Client: What is the target, and where does the binder sit?

Consultant: It is a DUF982 domain-containing protein from Rhizobium, possibly a single domain of it. The site is a largely helical surface, with hydrophobic side chains bordered by charged ones. All structures and binding outcomes here are computed predictions, not experimental measurements.

Client: The target sequence is: MQWWKQPVIIKTNRLGERMVIESTEGATDFLLSHWPQNSSGYAFTAAKVVLLEAFDGKRQWPDARQALIAALNEANIAFSEG

The starting design, a 72-residue minibinder, is: QTKAEEVLDQIESVLFFIALIKDLTNDPKADESIDKKIKKKILKYLEGIYIRAEARLKKLIKKFPEVEKEEQ

The two are predicted to dock like this:
């Protein structure tokens, strides 16, 4: 697990439901399995590449976290930065 | 956390890495906007990373039984 020192708390469109992203693995799971349809753009694709590079050891967790945030903003997905 | 749990965490991490490689290999936006020659180079690069990730997974799986024995 590549643990993040600062989480991203994603507020889903379901009643009071939240997903806490605390790792590069958690971010990957969210992007691949929980991303809303028709909400993918340049920042979404870029986030997948940054996550890939984090797994490959070429980026550290802050880069991966910032890339996820950029994808969330692009998709207008509500979140808090913990 | 035990040594066995640490190895299992590493296996899970590599599984997410492999899942991400597969997803990027099939990304339709990369297909639409990229020159055919450049796309072929990107796909070959992803294949190379995938081979390394699978090899790492196999090593971790083999290591798991050994770590399990040491903890007994």
């Amino acid at each position: 697990m590549q643990w993040w020192k600062q989480p991203v708390i994603i507020k889903t469109n379901r009643l009071g439901e939240r997903m806490v992203i605390e790792s590069t693995e958690g971010a990957t799971d969210f992007l691949l399995s929980h991303w809303p349809q028709n909400s993918s753009g340049y920042a979404f694709t870029a986030a997948k590449v940054v996550l890939l590079e984090a797994f490959d050891g070429k980026r550290q967790w802050p880069d991966a976290r910032q890339a996820l945030i950029a994808a969330l903003n692009e998709a207008n997905i509500a979140f808090s930065e913990g | 956390q035990t040594k066995a749990e640490e190895v299992l965490d590493q296996i899970e991490s590599v599984l997410f890495f492999i899942a991400l490689i597969k997803d990027l290999t099939n990304d339709p936006k990369a297909d639409e906007s990229i020159d055919k020659k450049i796309k072929k180079k990107i796909l070959k690069y992803l294949e190379g990373i995938y081979i390394r990730a699978e090899a790492r997974l196999k090593k971790l799986i083999k290591k798991f039984p050994e770590v399990e024995k040491e903890e007994q």

What about the substitutions S13P+R52N?

Consultant: This candidate is a poorer predicted binder than the start. Binder Ser13 hydrogen-bonds to target Glu25, which proline only grazes, and Asn52 loses the salt bridge from Arg52 to target Asp56. Proline may also strain the first helix, but the effects can't be separated.

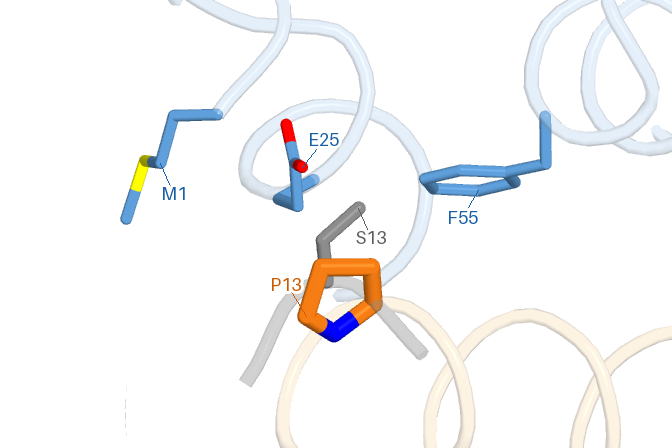
S13P near target Met1, Glu25 and Phe55, with the old side chain gray, the new one orange and target residues blue. Only one of the repeated predictions is pictured each time, with dashes for its possible hydrogen bonds; the text counts only contacts that most of the models share.

Client: And L24A+L46Y?

Consultant: That is a much poorer predicted binder, with no reliable docking arrangement. Binder Leu24 rests against target Lys48 and Leu52, while Leu46 on the second helix just brushes Leu52. Alanine may leave a gap, or tyrosine may crowd its surroundings.

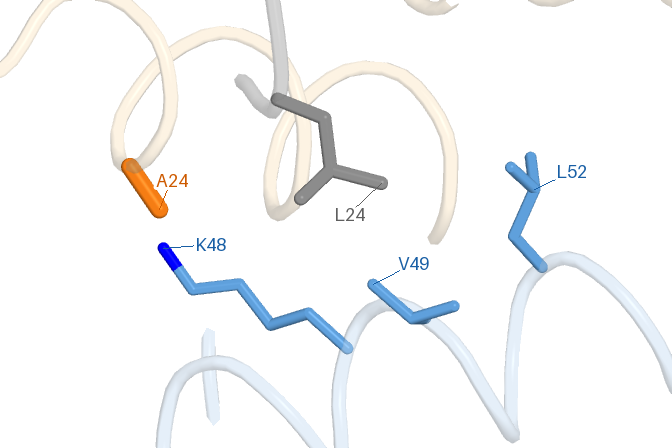
L24A overlaid on the earlier pose, with target Lys48, Val49 and Leu52.

Client: What does L20A+L24F do?

Consultant: It makes a much poorer predicted binder, whose placement is uncertain. Binder Leu20 lies mid-site against target Thr28, Lys48, Leu51, Leu52 and Phe55. Alanine probably hollows out that contact, and a rigid ring may fit badly at 24.

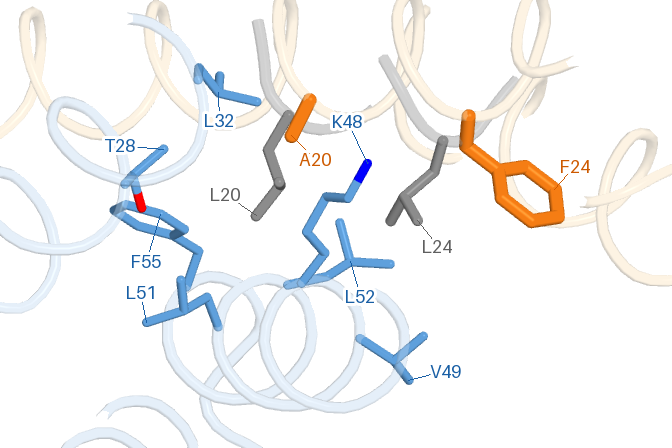
L20A+L24F overlaid on the earlier pose, with target Thr28, Leu32, Lys48, Val49, Leu51, Leu52 and Phe55.

Client: How about S13L alone?

Consultant: It is a much poorer predicted binder and finds no convincing position. Leucine can't make serine's hydrogen bond to target Glu25, and its greasy bulk probably sits badly beside that carboxylate.

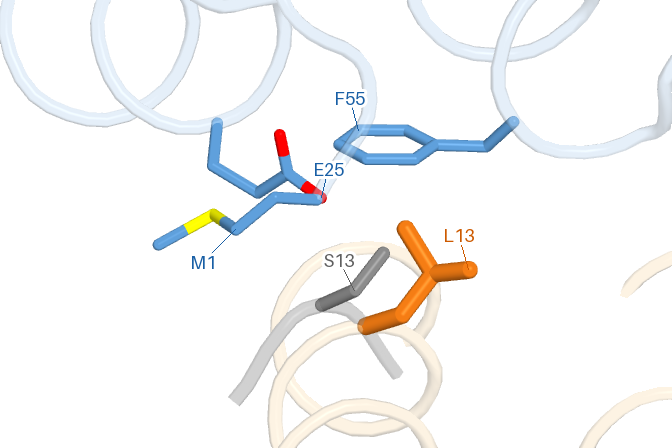
S13L beside target Met1, Glu25 and Phe55.

Client: What about F17W+L20V?

Consultant: The pair gives a much poorer predicted binder, without a dependable pose. Binder Phe17 lies against target Leu52, Phe55 and Asp56. Tryptophan may be too large there, or valine too short to replace Leu20.

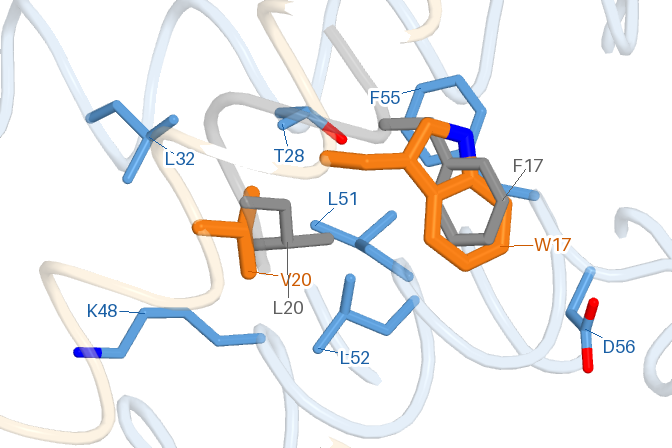
F17W+L20V with target Thr28, Leu32, Lys48, Leu51, Leu52, Phe55 and Asp56.

Client: And L24M?

Consultant: This is a much better predicted binder and becomes the working design. Methionine keeps leucine's contacts with target Lys48 and Leu52 and also reaches Val49. Its flexible, unbranched chain plausibly fits this hydrophobic patch more closely. The gain comes despite binder Lys29 losing its hydrogen bond to the backbone of target Ser40.

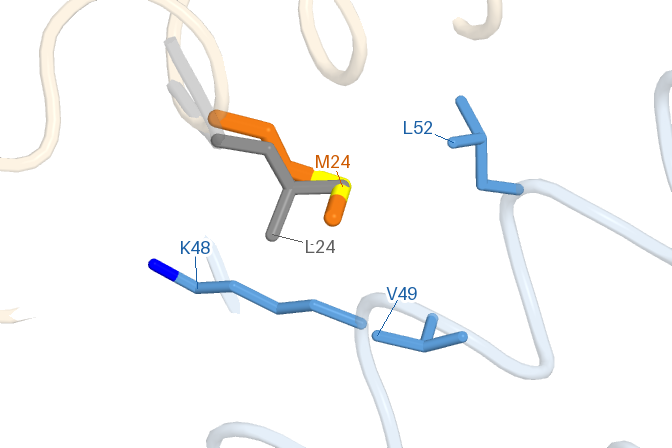
L24M with target Lys48, Val49 and Leu52.

Client: How does D23S compare with that?

Consultant: It is a much poorer predicted binder, with no settled placement. Binder Asp23 touches target Leu32 and forms a salt bridge with Lys48. Serine is shorter and uncharged, so losing that pairing is the likely cause.

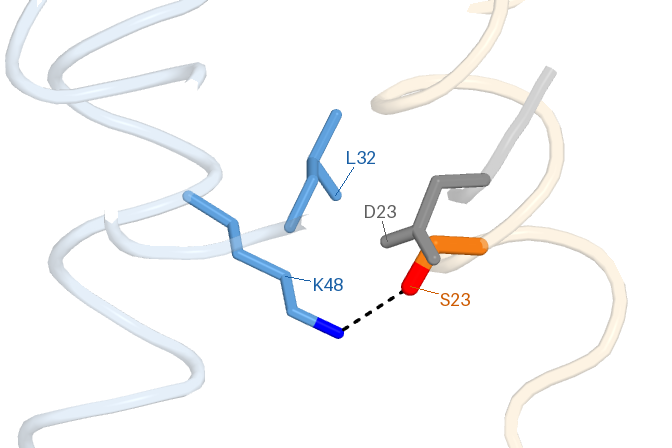
D23S near target Leu32 and Lys48.

Client: What happens with D9G+S13G?

Consultant: The result is a much poorer predicted binder. Binder position 9 only skims target Met1, before and after, while Gly13 gives up the hydrogen bond to target Glu25. Two glycines a turn apart could also loosen the helix.

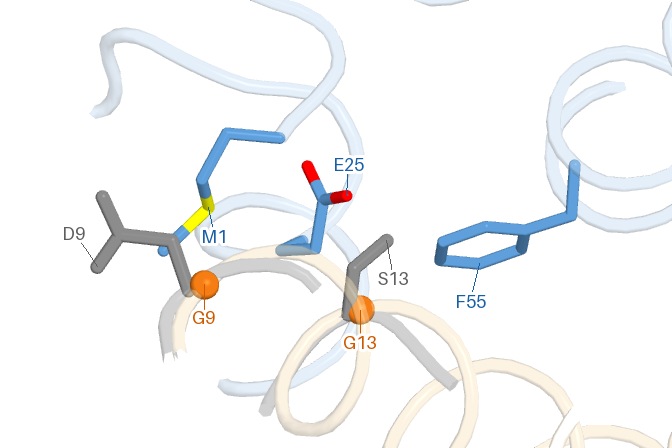
D9G+S13G near target Met1, Glu25 and Phe55.

Client: And Q10E+M24L?

Consultant: This candidate is a much poorer predicted binder. Binder position 10 has no lasting target contact either way, and leucine here touches target Lys48, Val49 and Leu52, just as methionine does. Binder Phe16 loses target Phe55, while binder Asp27 gains a salt bridge with Lys48. The contacts explain little, though the outcome agrees with the earlier preference for methionine.

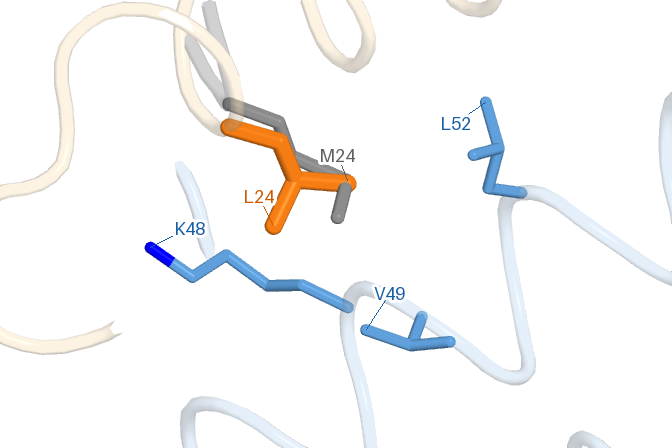
M24L with target Lys48, Val49 and Leu52.

Client: What about F16Y+Y45W?

Consultant: It is a much poorer predicted binder that can't be placed reliably. Binder Phe16 lies across target Glu25, Thr28, Asp29 and Phe55, where an added hydroxyl may not fit. Tryptophan removes the hydroxyl of binder Tyr45, which hydrogen-bonds to target Asp56, and adds bulk. Either could be responsible.

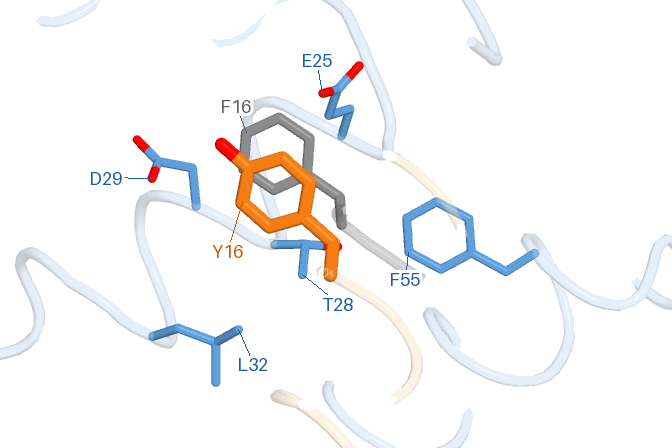
F16Y with target Glu25, Thr28, Asp29, Leu32 and Phe55.

Client: And E12R+D23S?

Consultant: Again the candidate is a much poorer predicted binder, its pose unresolved. Arginine reverses the charge of binder Glu12, which rests on target Met1. D23S does similar damage alone, so this says little about arginine, except that it offers no rescue.

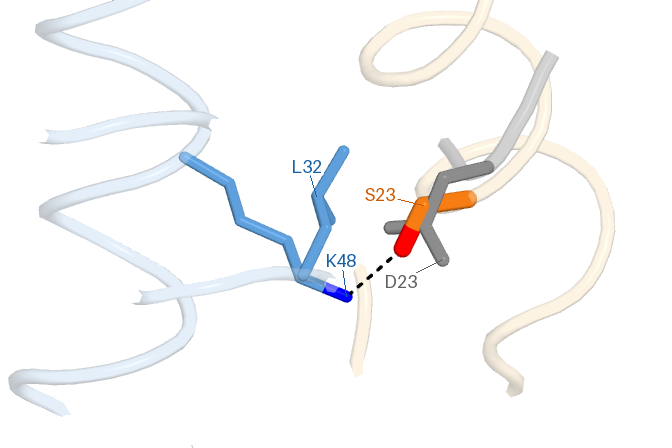
D23S beside target Leu32 and Lys48.

Client: How does L20I+Y45N fare?

Consultant: It is a much poorer predicted binder. Isoleucine keeps leucine's other partners but misses target Phe55, and Asn45 loses the hydrogen bond to target Asp56. Binder Met24 slips off target Val49, while binder Ile21 and Ile34 gain target Leu52 and Thr45, respectively. Branching near the backbone may alter the central packing, though that substitution isn't isolated.

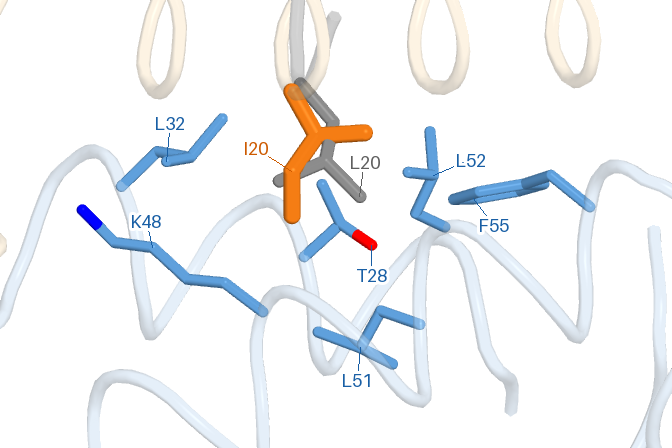
L20I with target Thr28, Leu32, Lys48, Leu51, Leu52 and Phe55.

Client: What about S13G+P28T?

Consultant: This is a better predicted binder, and both substitutions join the working design. Gly13 loses the hydrogen bond to target Glu25, and binder position 28 has no steady contact as either residue. Binder Phe17 shifts from target Leu52 onto Thr24, Glu25 and Thr28, while binder Glu12 and Phe16 leave target Met1 and Phe55, respectively. Glycine may make room for the ring, or removing proline may relax the helix. Since S13G also appears in a poorer candidate, it can't simply take the credit.

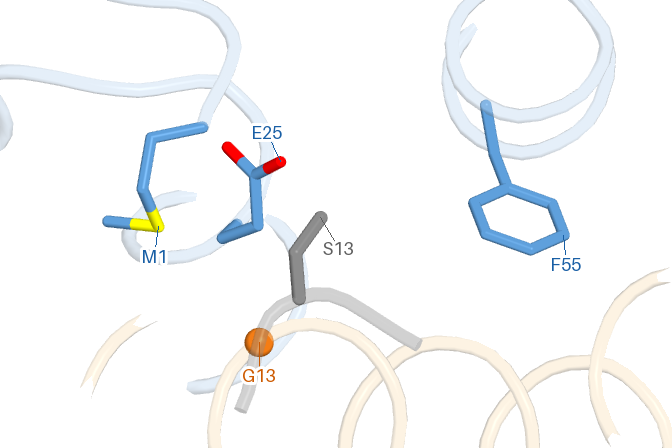
S13G near target Met1, Glu25 and Phe55.

Client: And F17A?

Consultant: That gives a poorer predicted binder. Alanine keeps target Phe55 but loses Thr24, Glu25 and Thr28. Binder Leu20 gains Phe55, but binder Ile49 and Ala53 lose it, and Ile21 leaves target Leu52. A methyl group seems too small to support the surrounding packing.

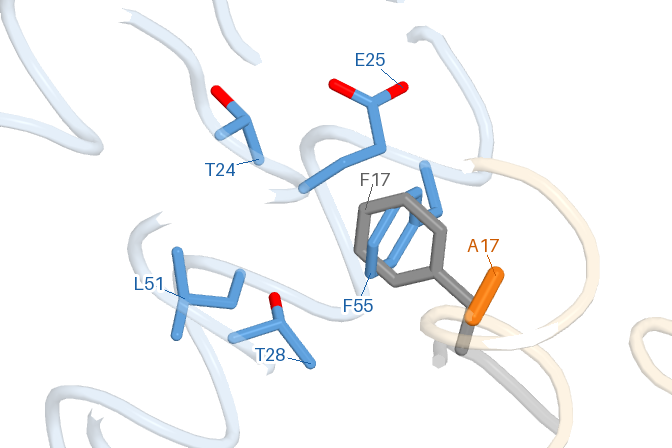
F17A with target Thr24, Glu25, Thr28, Leu51 and Phe55.

Client: What does D23E+R56S do?

Consultant: It yields a much poorer predicted binder, with no trustworthy pose. Glutamate keeps the charge of binder Asp23, but its extra length may misalign the salt bridge with target Lys48. Serine also removes the long chain of binder Arg56 from target Phe55, so the cause is ambiguous.

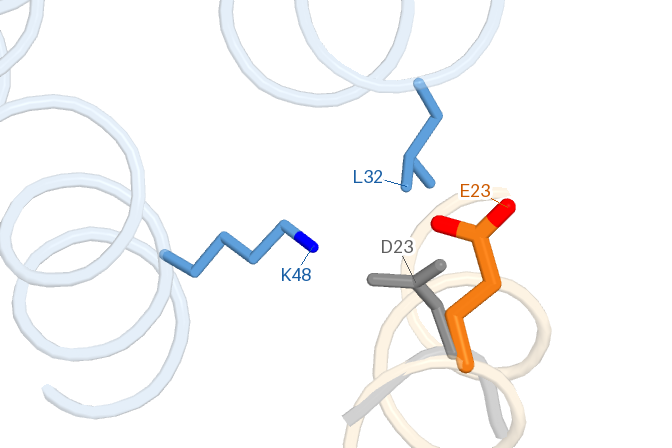
D23E overlaid on the earlier pose, with target Leu32 and Lys48.

Client: How about D35S+Y45E?

Consultant: The candidate is a better predicted binder and takes over as the working design. Binder position 35, in a loop, stays clear of the target. Binder Tyr45 by now only brushes target Leu52, Glu53, Asp56 and Lys58, and glutamate makes no steady contact. Binder Val14 gains target Phe55, target Leu51 passes from binder Leu20 to Phe17, and binder Arg52 nears the like-charged target Lys58. The benefit looks indirect and can't be assigned to either substitution.

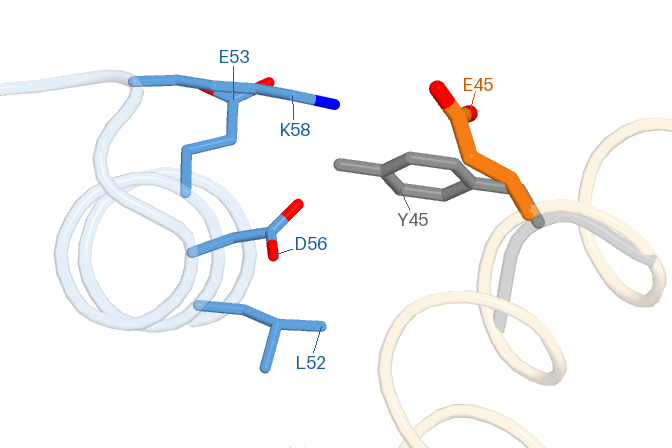
Y45E near target Leu52, Glu53, Asp56 and Lys58.

Client: And F17V?

Consultant: It is about as good a predicted binder, so the working design keeps Phe17. Valine retains only target Phe55, dropping Thr24, Glu25, Thr28 and Leu51. Binder Phe16 also loses target Glu25, and binder Ile49 loses Phe55. The contacts don't explain why valine is tolerated when alanine isn't, though its extra hydrophobic bulk may suffice.

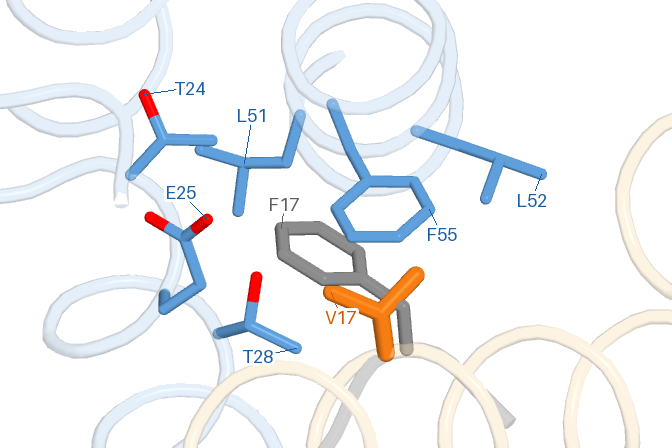
F17V with target Thr24, Glu25, Thr28, Leu51, Leu52 and Phe55.

Client: Which design is best overall?

Consultant: The one carrying S13G+L24M+P28T+D35S+Y45E. It is a much better predicted binder than the start, with a confidently modelled interface. Its sequence is: QTKAEEVLDQIEGVLFFIALIKDMTNDTKADESISKKIKKKILKELEGIYIRAEARLKKLIKKFPEVEKEEQ

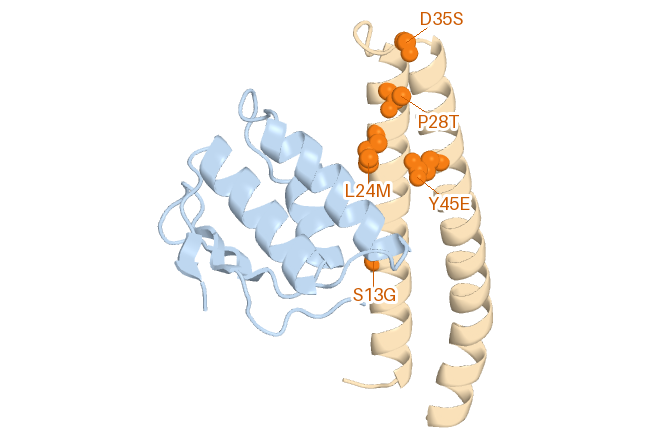
The whole final complex, with the target pale blue, the binder pale orange and side chains that differ from the start as orange spheres.

Client: So what does this target want from a binder?

Consultant: The predictions favor a hydrophobic helix face flanked by salt bridges. On the binder, that means methionine at 24 against target Lys48, Val49 and Leu52, and leucine at 20 against target Thr28, Leu32, Lys48 and Leu52. Binder Phe16 covers target Glu25, Thr28 and Asp29, although the cases for Phe16 and Leu20 rest on paired substitutions. Position 17, facing target Phe55, accepts phenylalanine or valine.

Around that core, the predictions favor binder Asp23 pairing with target Lys48, joined in the final model by Asp27. From the second helix, binder Arg52 pairs with target Asp56, while Ile49, Ala53 and Arg56 gather around target Phe55, with Arg56 also hydrogen-bonding to its backbone.

They favor keeping binder position 13 small and avoiding leucine there, alanine at 17 and serine at 23. Proline at 13, paired glycines at 9 and 13, and alanine or phenylalanine at 24 also appear only in poorer predicted binders, though always alongside another change.